The target was an SH3b domain-containing protein from Streptomyces.

Target sequence: MAESTVTPETPETLESLEPLEDRTQEAEPSEATEAVALASATTGYPVVAQVNVRSGPGTSYRKVGTVSAGSLVAISCQTPGQNIVGPLGTSNIWDRIGSGRYVSDTYVRTGSDGFVAPRC

Starting minibinder sequence: GKFRFRIEIVDEDGELVEDLTLELEKRFLRGRTRSEKVQFFENQFIDLVDNFEDRLRRRRRRLSDAEIERLVATLRALGRVALAEFKALLDQ

All structures and outcomes below were predicted computationally rather than measured, and real binding may differ.

In round 1, the substitution R70G was predicted to be deleterious, and the starting design remained the current lead. Neither Arg70, in the binder's second helix, nor the glycine replacing it made a stable contact with the target, although binder Phe28 lost its packing against target Val48. Glycine may have destabilized the helix, but no direct contact explained the result.

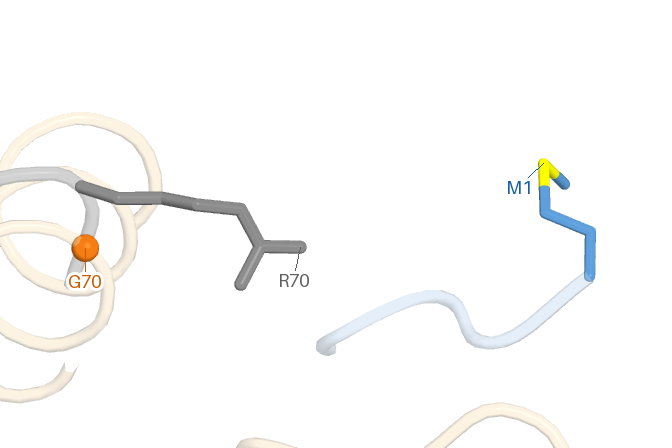
R70G near target Met1, with the old side chain in gray, the new one in orange and the target in blue. Each close-up shows one of several predicted models, with close polar atoms joined by dashes; the text follows the consensus of the predictions, so the two can differ.

Round 2 tested F3Y, which was predicted to bind worse. Phe3, in the binder's first strand, had rested against target Thr10, whereas tyrosine found no lasting partner. Elsewhere, binder Val10 gained packing against target Ser4, and binder Phe28 lost contact with target Val48. The added hydroxyl may have been poorly accommodated near the start of the strand.

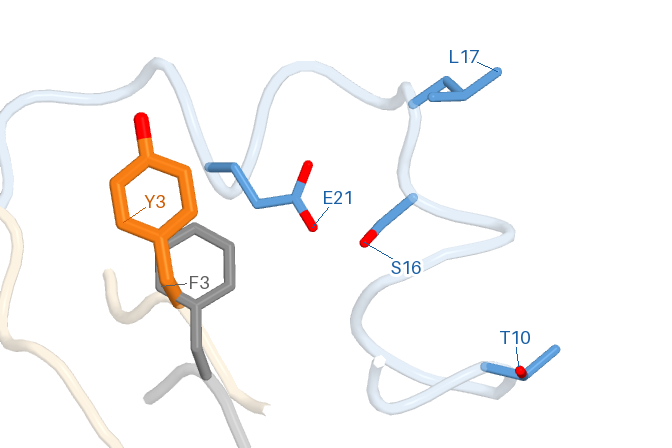
F3Y with target Thr10, Ser16, Leu17 and Glu21.

In round 3, D47N was predicted to be strongly deleterious. Asp47, in the binder's first helix, had formed a salt bridge with target Arg54 and had both packed against and hydrogen-bonded to target Asn52. The variant could not be placed reliably on the target. Asparagine removes the charge without adding reach, so it may have given up the salt bridge with nothing in exchange.

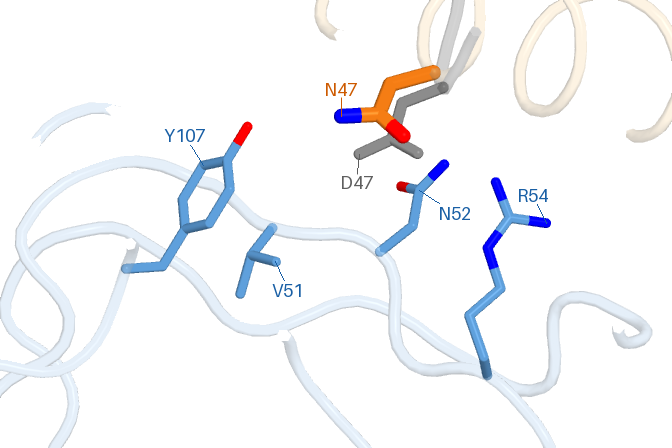
D47N with target Val51, Asn52, Arg54 and Tyr107.

The N51H variant of round 4 was predicted to bind far worse. Binder Asn51, one helical turn beyond Asp47, had hydrogen-bonded to target Asn52 and Lys63, and with histidine the binding mode became uncertain. The larger ring probably could not reproduce the donor and acceptor geometry of the small amide.

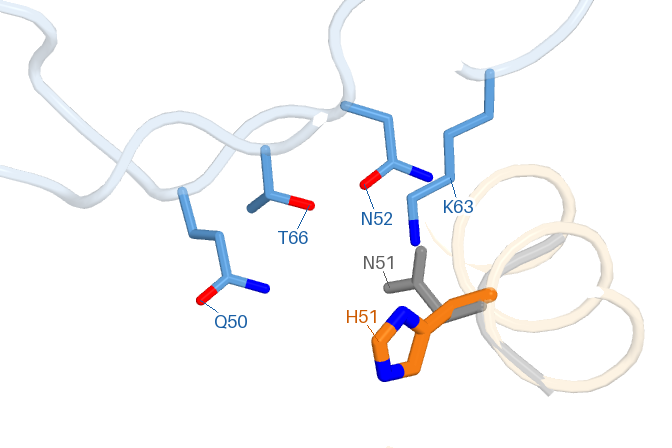
N51H superimposed on the earlier design's pose, with target Gln50, Asn52, Lys63 and Thr66.

Round 5 introduced Q39V, which was predicted to be highly deleterious. Gln39, in the binder's first helix, had lain against target Val85, and no dependable complex emerged after its replacement. Although hydrophobic, valine is shorter and branches close to the backbone, so it may have fallen short of that surface or disturbed the helix.

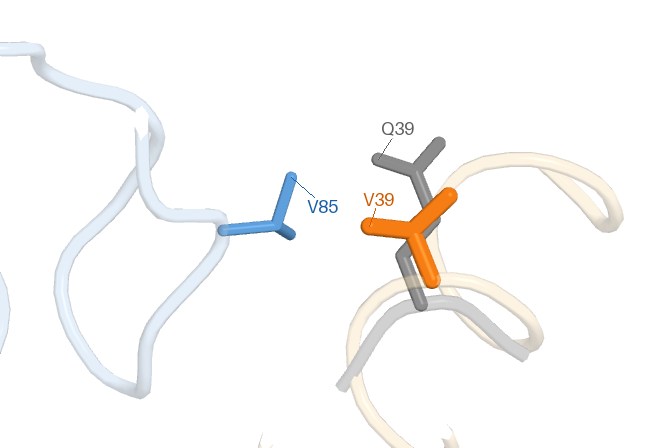
Q39V beside target Val85.

In round 6, F3G was predicted to be neutral and was not retained. Removing the ring removed its packing against target Thr10. Along the same binder strand, Phe5 and Val10 gained packing against target Val6 and Ser4, respectively, while Glu8 lost a hydrogen bond to target Thr5. Binder Phe28 also lost contact with target Val48. The Phe3 ring thus appeared dispensable, and the cost of tyrosine could not be attributed simply to losing the Thr10 contact.

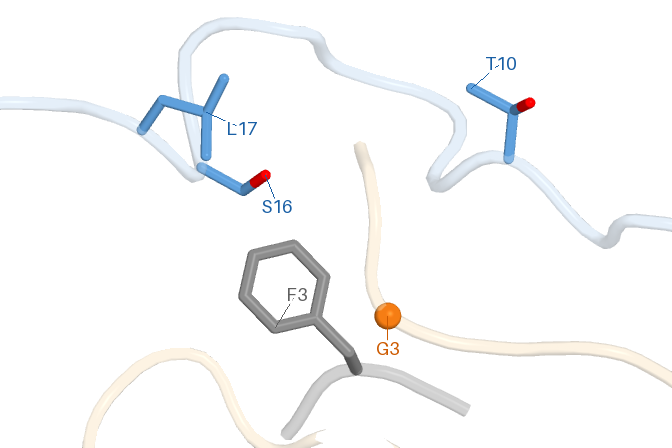
F3G with target Thr10, Ser16 and Leu17.

Round 7 tested Q44E, which was predicted to be beneficial, and this variant became the current lead. Position 44, in the binder's first helix, hydrogen-bonded to target Tyr107 both before and after the substitution, so no new contact accounted for the gain. Glutamate has the same reach as glutamine, and its charged carboxylate may have been a better acceptor for the tyrosine hydroxyl.

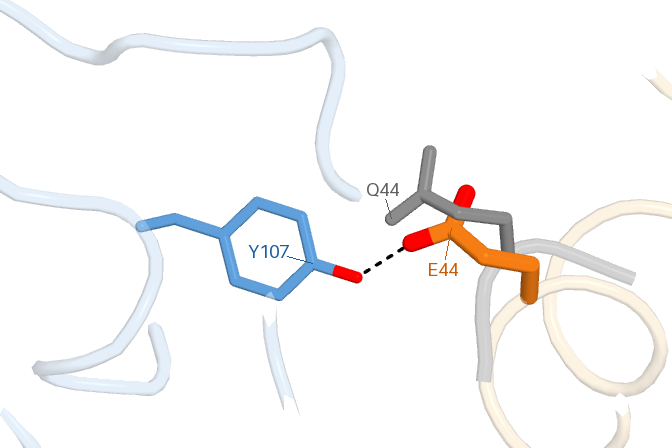
Q44E beside target Tyr107.

In round 8, the E44N variant was predicted to bind much worse than the current lead, so Glu44 was kept. Binder Glu44 had hydrogen-bonded to target Tyr107, whereas asparagine left the complex poorly defined. Asparagine is one methylene shorter than glutamine or glutamate, suggesting that the position required length as well as polarity.

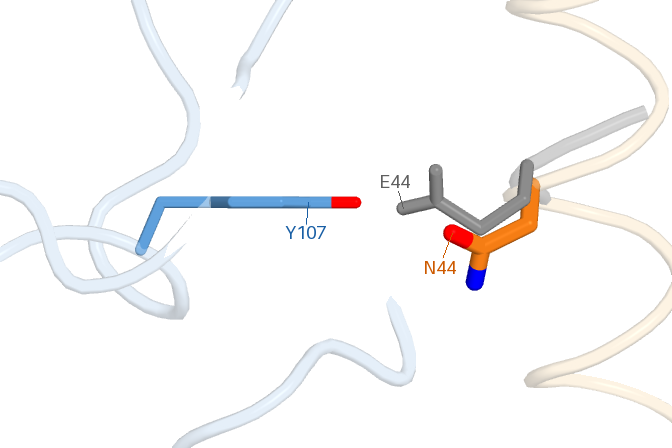
E44N beside target Tyr107.

G1V, in round 9, was predicted to be deleterious. The binder's N-terminal Gly1 had only grazed target Glu21, and valine made no persistent contact. The binder nevertheless shifted: its Arg4 and Arg6 lost their backbone pairing with target Glu9 and Thr7, and its Phe5 came away from target Pro8. A bulkier, less flexible terminus may have disturbed the adjoining strand pairing.

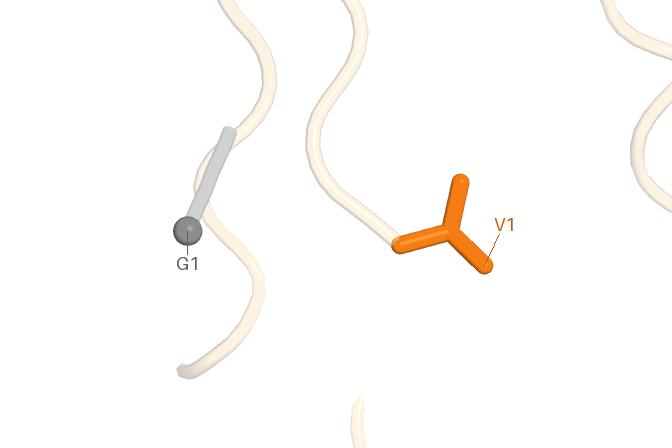
G1V with the old binder superimposed on the new pose and no target residue close enough to be drawn.

Round 10 applied F3Y to the Glu44 background, where it was predicted to be strongly deleterious. As before, the binder lost packing between position 3 and target Thr10 and gained it between its Val10 and target Ser4. These changes did not explain the size of the penalty. Since glycine had been tolerated, albeit in the starting design, the difficulty probably lay with tyrosine itself.

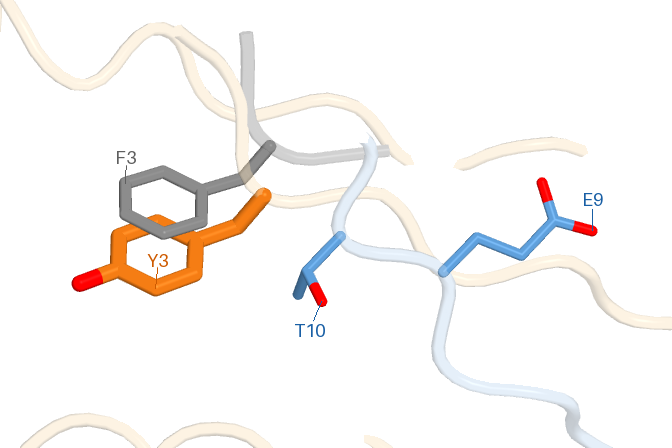
F3Y with target Glu9 and Thr10.

In round 11, D50L was predicted to make binding far worse. Asp50, in the binder's first helix, had formed a salt bridge with target Arg54, and the leucine variant had no trustworthy placement. Leucine cannot pair with a guanidinium group and would probably have put a nonpolar surface beside the target's positive charge.

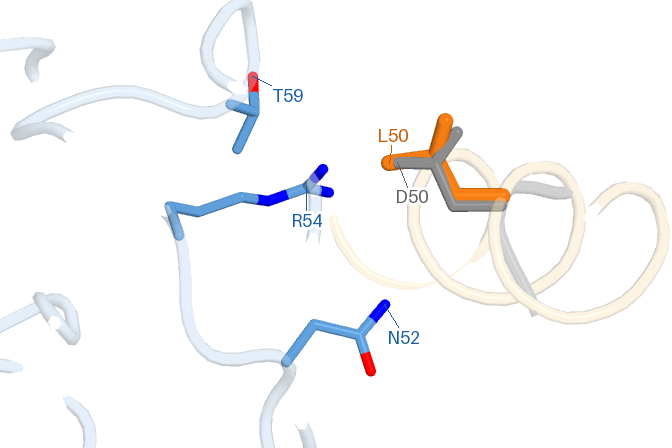
D50L superimposed on the earlier design's pose, with target Asn52, Arg54 and Thr59.

Round 12 introduced D47R, which was predicted to be severely deleterious. In the current lead, binder Asp47 packed against target Asn52, hydrogen-bonded to its backbone and side chain, and paired with target Arg54. With arginine, no reliable arrangement was found. The reversed charge may have repelled Arg54, and the longer side chain may have crowded Asn52.

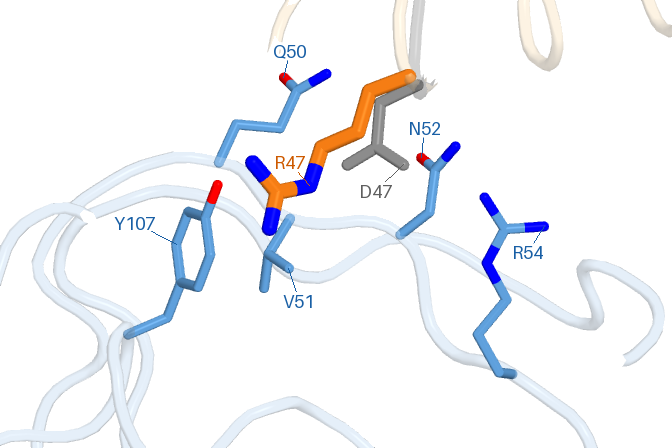
D47R superimposed on the earlier design's pose, with target Gln50, Val51, Asn52, Arg54 and Tyr107.

The F28M variant of round 13 was predicted to bind far worse. Phe28 had projected from a binder loop onto target Ala49 and Pro87, and without it the binder's position was uncertain. Methionine is also hydrophobic, but its flexible chain probably made a poor substitute for a flat aromatic face, which packs well against proline.

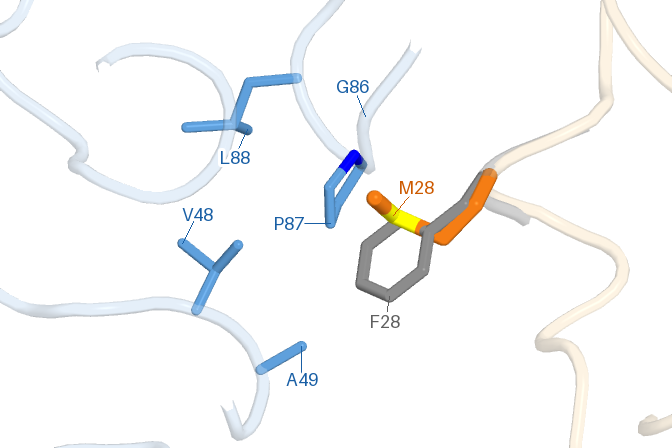
F28M superimposed on the earlier design's pose, with target Val48, Ala49, Gly86, Pro87 and Leu88.

In round 14, D47L was predicted to be highly deleterious. The leucine side chain could supply neither the hydrogen bonding to target Asn52 nor the salt bridge to target Arg54 that binder Asp47 had provided, and no well-defined complex resulted. Because leucine branches at the same point as aspartate, the result suggested that shape without polarity was insufficient here.

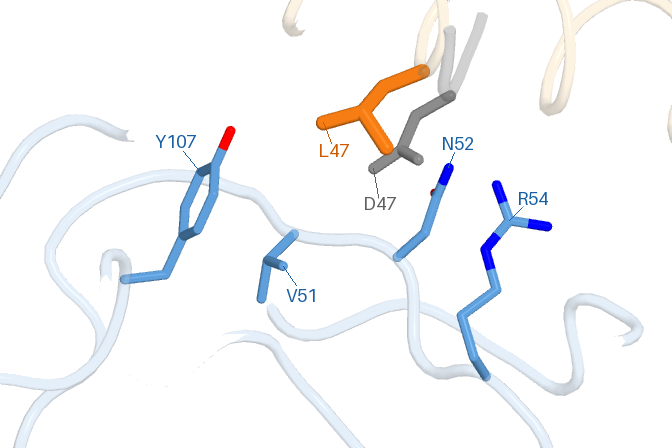
D47L with target Val51, Asn52, Arg54 and Tyr107.

Round 15 tested N51Y, which was predicted to bind much worse. Binder Asn51 had linked target Asn52 and Lys63 through hydrogen bonds, whereas the tyrosine variant could not be positioned with confidence. Tyrosine and histidine can both form hydrogen bonds, so their shared outcome pointed to a restriction on size or geometry.

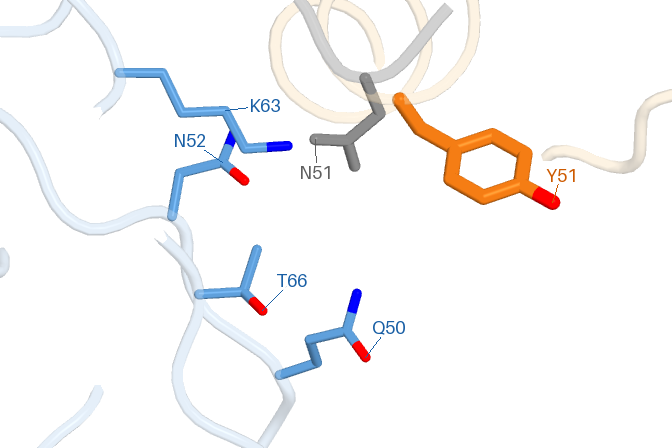
N51Y with target Gln50, Asn52, Lys63 and Thr66.

In round 16, the D47Q variant was predicted to bind better, making Q44E+D47Q the current lead. Binder Gln47 still packed against target Asn52 and hydrogen-bonded to its backbone. It gave up the bond to the Asn52 side chain and the salt bridge with target Arg54, but gained a hydrogen bond to target Tyr107. Binder Asp54 also gained packing against target Lys63.

A negative charge was therefore not essential at position 47. Glutamine's extra methylene probably let its amide reach Tyr107 where that of asparagine could not, although asparagine had been tested before Glu44 was present.

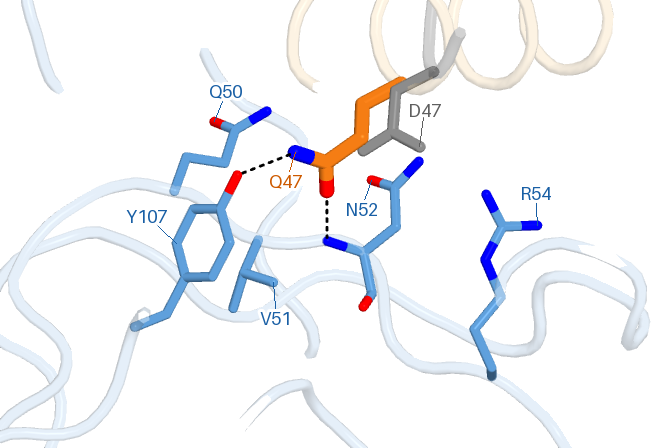
D47Q with target Gln50, Val51, Asn52, Arg54 and Tyr107.

E8R, in round 17, was predicted to be neutral and was not carried forward. Position 8, in the binder's first strand, kept its backbone pairing with target Thr5 but lost its side-chain hydrogen bond to that residue, while binder Val10 gained packing against target Ser4. Tolerance of a charge reversal suggested that this position contributed mainly through its backbone.

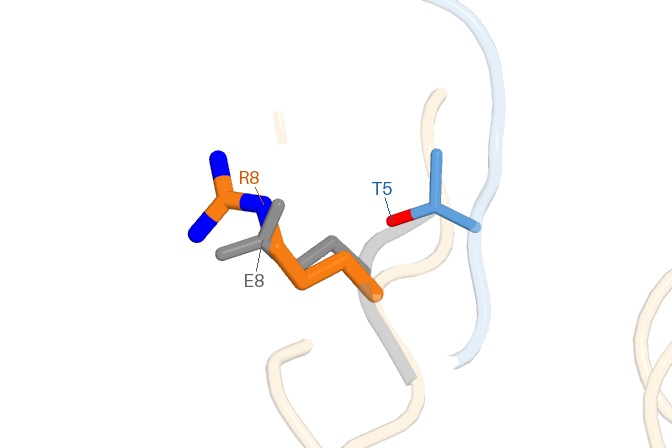
E8R beside target Thr5.

Round 18 introduced Q47K, which was predicted to be strongly deleterious. Binder Gln47 had bridged the backbone of target Asn52 and the side chain of target Tyr107, and lysine left the binding mode unresolved. Unlike an amide, lysine's ammonium group cannot accept hydrogen bonds, and, as with arginine, its charge may have been unfavorable near target Arg54.

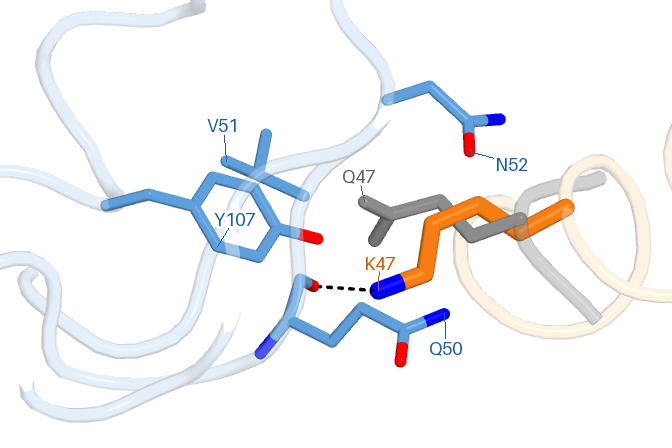
Q47K with target Gln50, Val51, Asn52 and Tyr107.

In round 19, L78H was predicted to be beneficial and was added to the current lead. Leu78, in the binder's second helix, had packed against target Ser4, Thr5 and Val6. Histidine preserved this packing and added hydrogen bonds to the backbone and side chain of Ser4. Meanwhile, binder Phe5 lost contact with target Pro8, and binder Glu8 and Val10 lost hydrogen bonds to target Thr5 and Ser4, respectively. A ring able both to pack and to hydrogen-bond apparently suited this partly polar strand well enough to outweigh those losses.

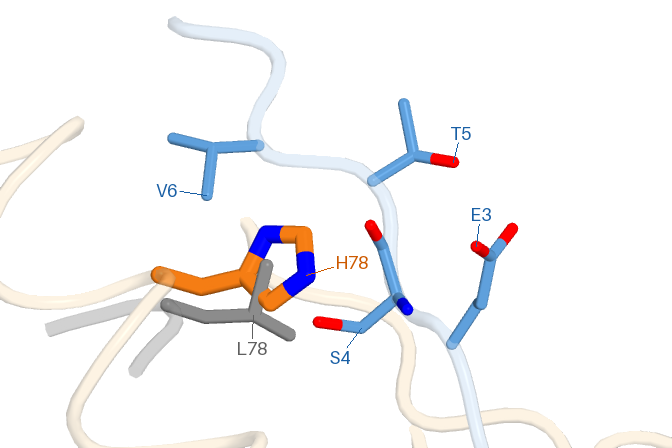
L78H with target Glu3, Ser4, Thr5 and Val6.

The best design overall was Q44E+D47Q+L78H, which had a confidently modelled interface and was predicted to bind far better than the starting design.

Final sequence: GKFRFRIEIVDEDGELVEDLTLELEKRFLRGRTRSEKVQFFENEFIQLVDNFEDRLRRRRRRLSDAEIERLVATLRAHGRVALAEFKALLDQ

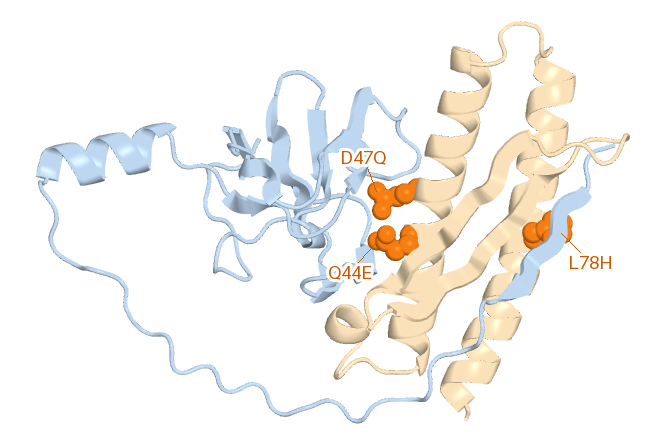
The final complex, with the target in pale blue, the binder in pale orange and the side chains of Q44E+D47Q+L78H as orange spheres.

Taken together, the predictions favored a closely fitted polar face on the binder's first helix, opposite target Asn52, Arg54, Lys63 and Tyr107. Its preferred residues were Glu44, a long acceptor for Tyr107; Gln47, an amide spanning Asn52 and Tyr107; Asp50, an acidic partner for Arg54; and Asn51, a compact amide between Asn52 and Lys63. They also favored an aromatic ring at binder position 28, against target Val48, Ala49 and Pro87, and glutamine over valine at position 39, against target Val85. Binder Phe40 covered target Val85 to Pro87 but was never varied.

Along the target's N-terminal strand, the favored design paired through the backbones of binder Arg6, Glu8 and Val10, with His78 supplying both packing and hydrogen bonds. The binder tolerated arginine at position 8 and glycine at 3. The predictions disfavored asparagine at 44 or 47, positive charge at 47, leucine at 47 or 50, bulky rings at 51 and methionine at 28, as well as valine at 1, tyrosine at 3 and glycine at 70, where direct contact with the target was limited or absent.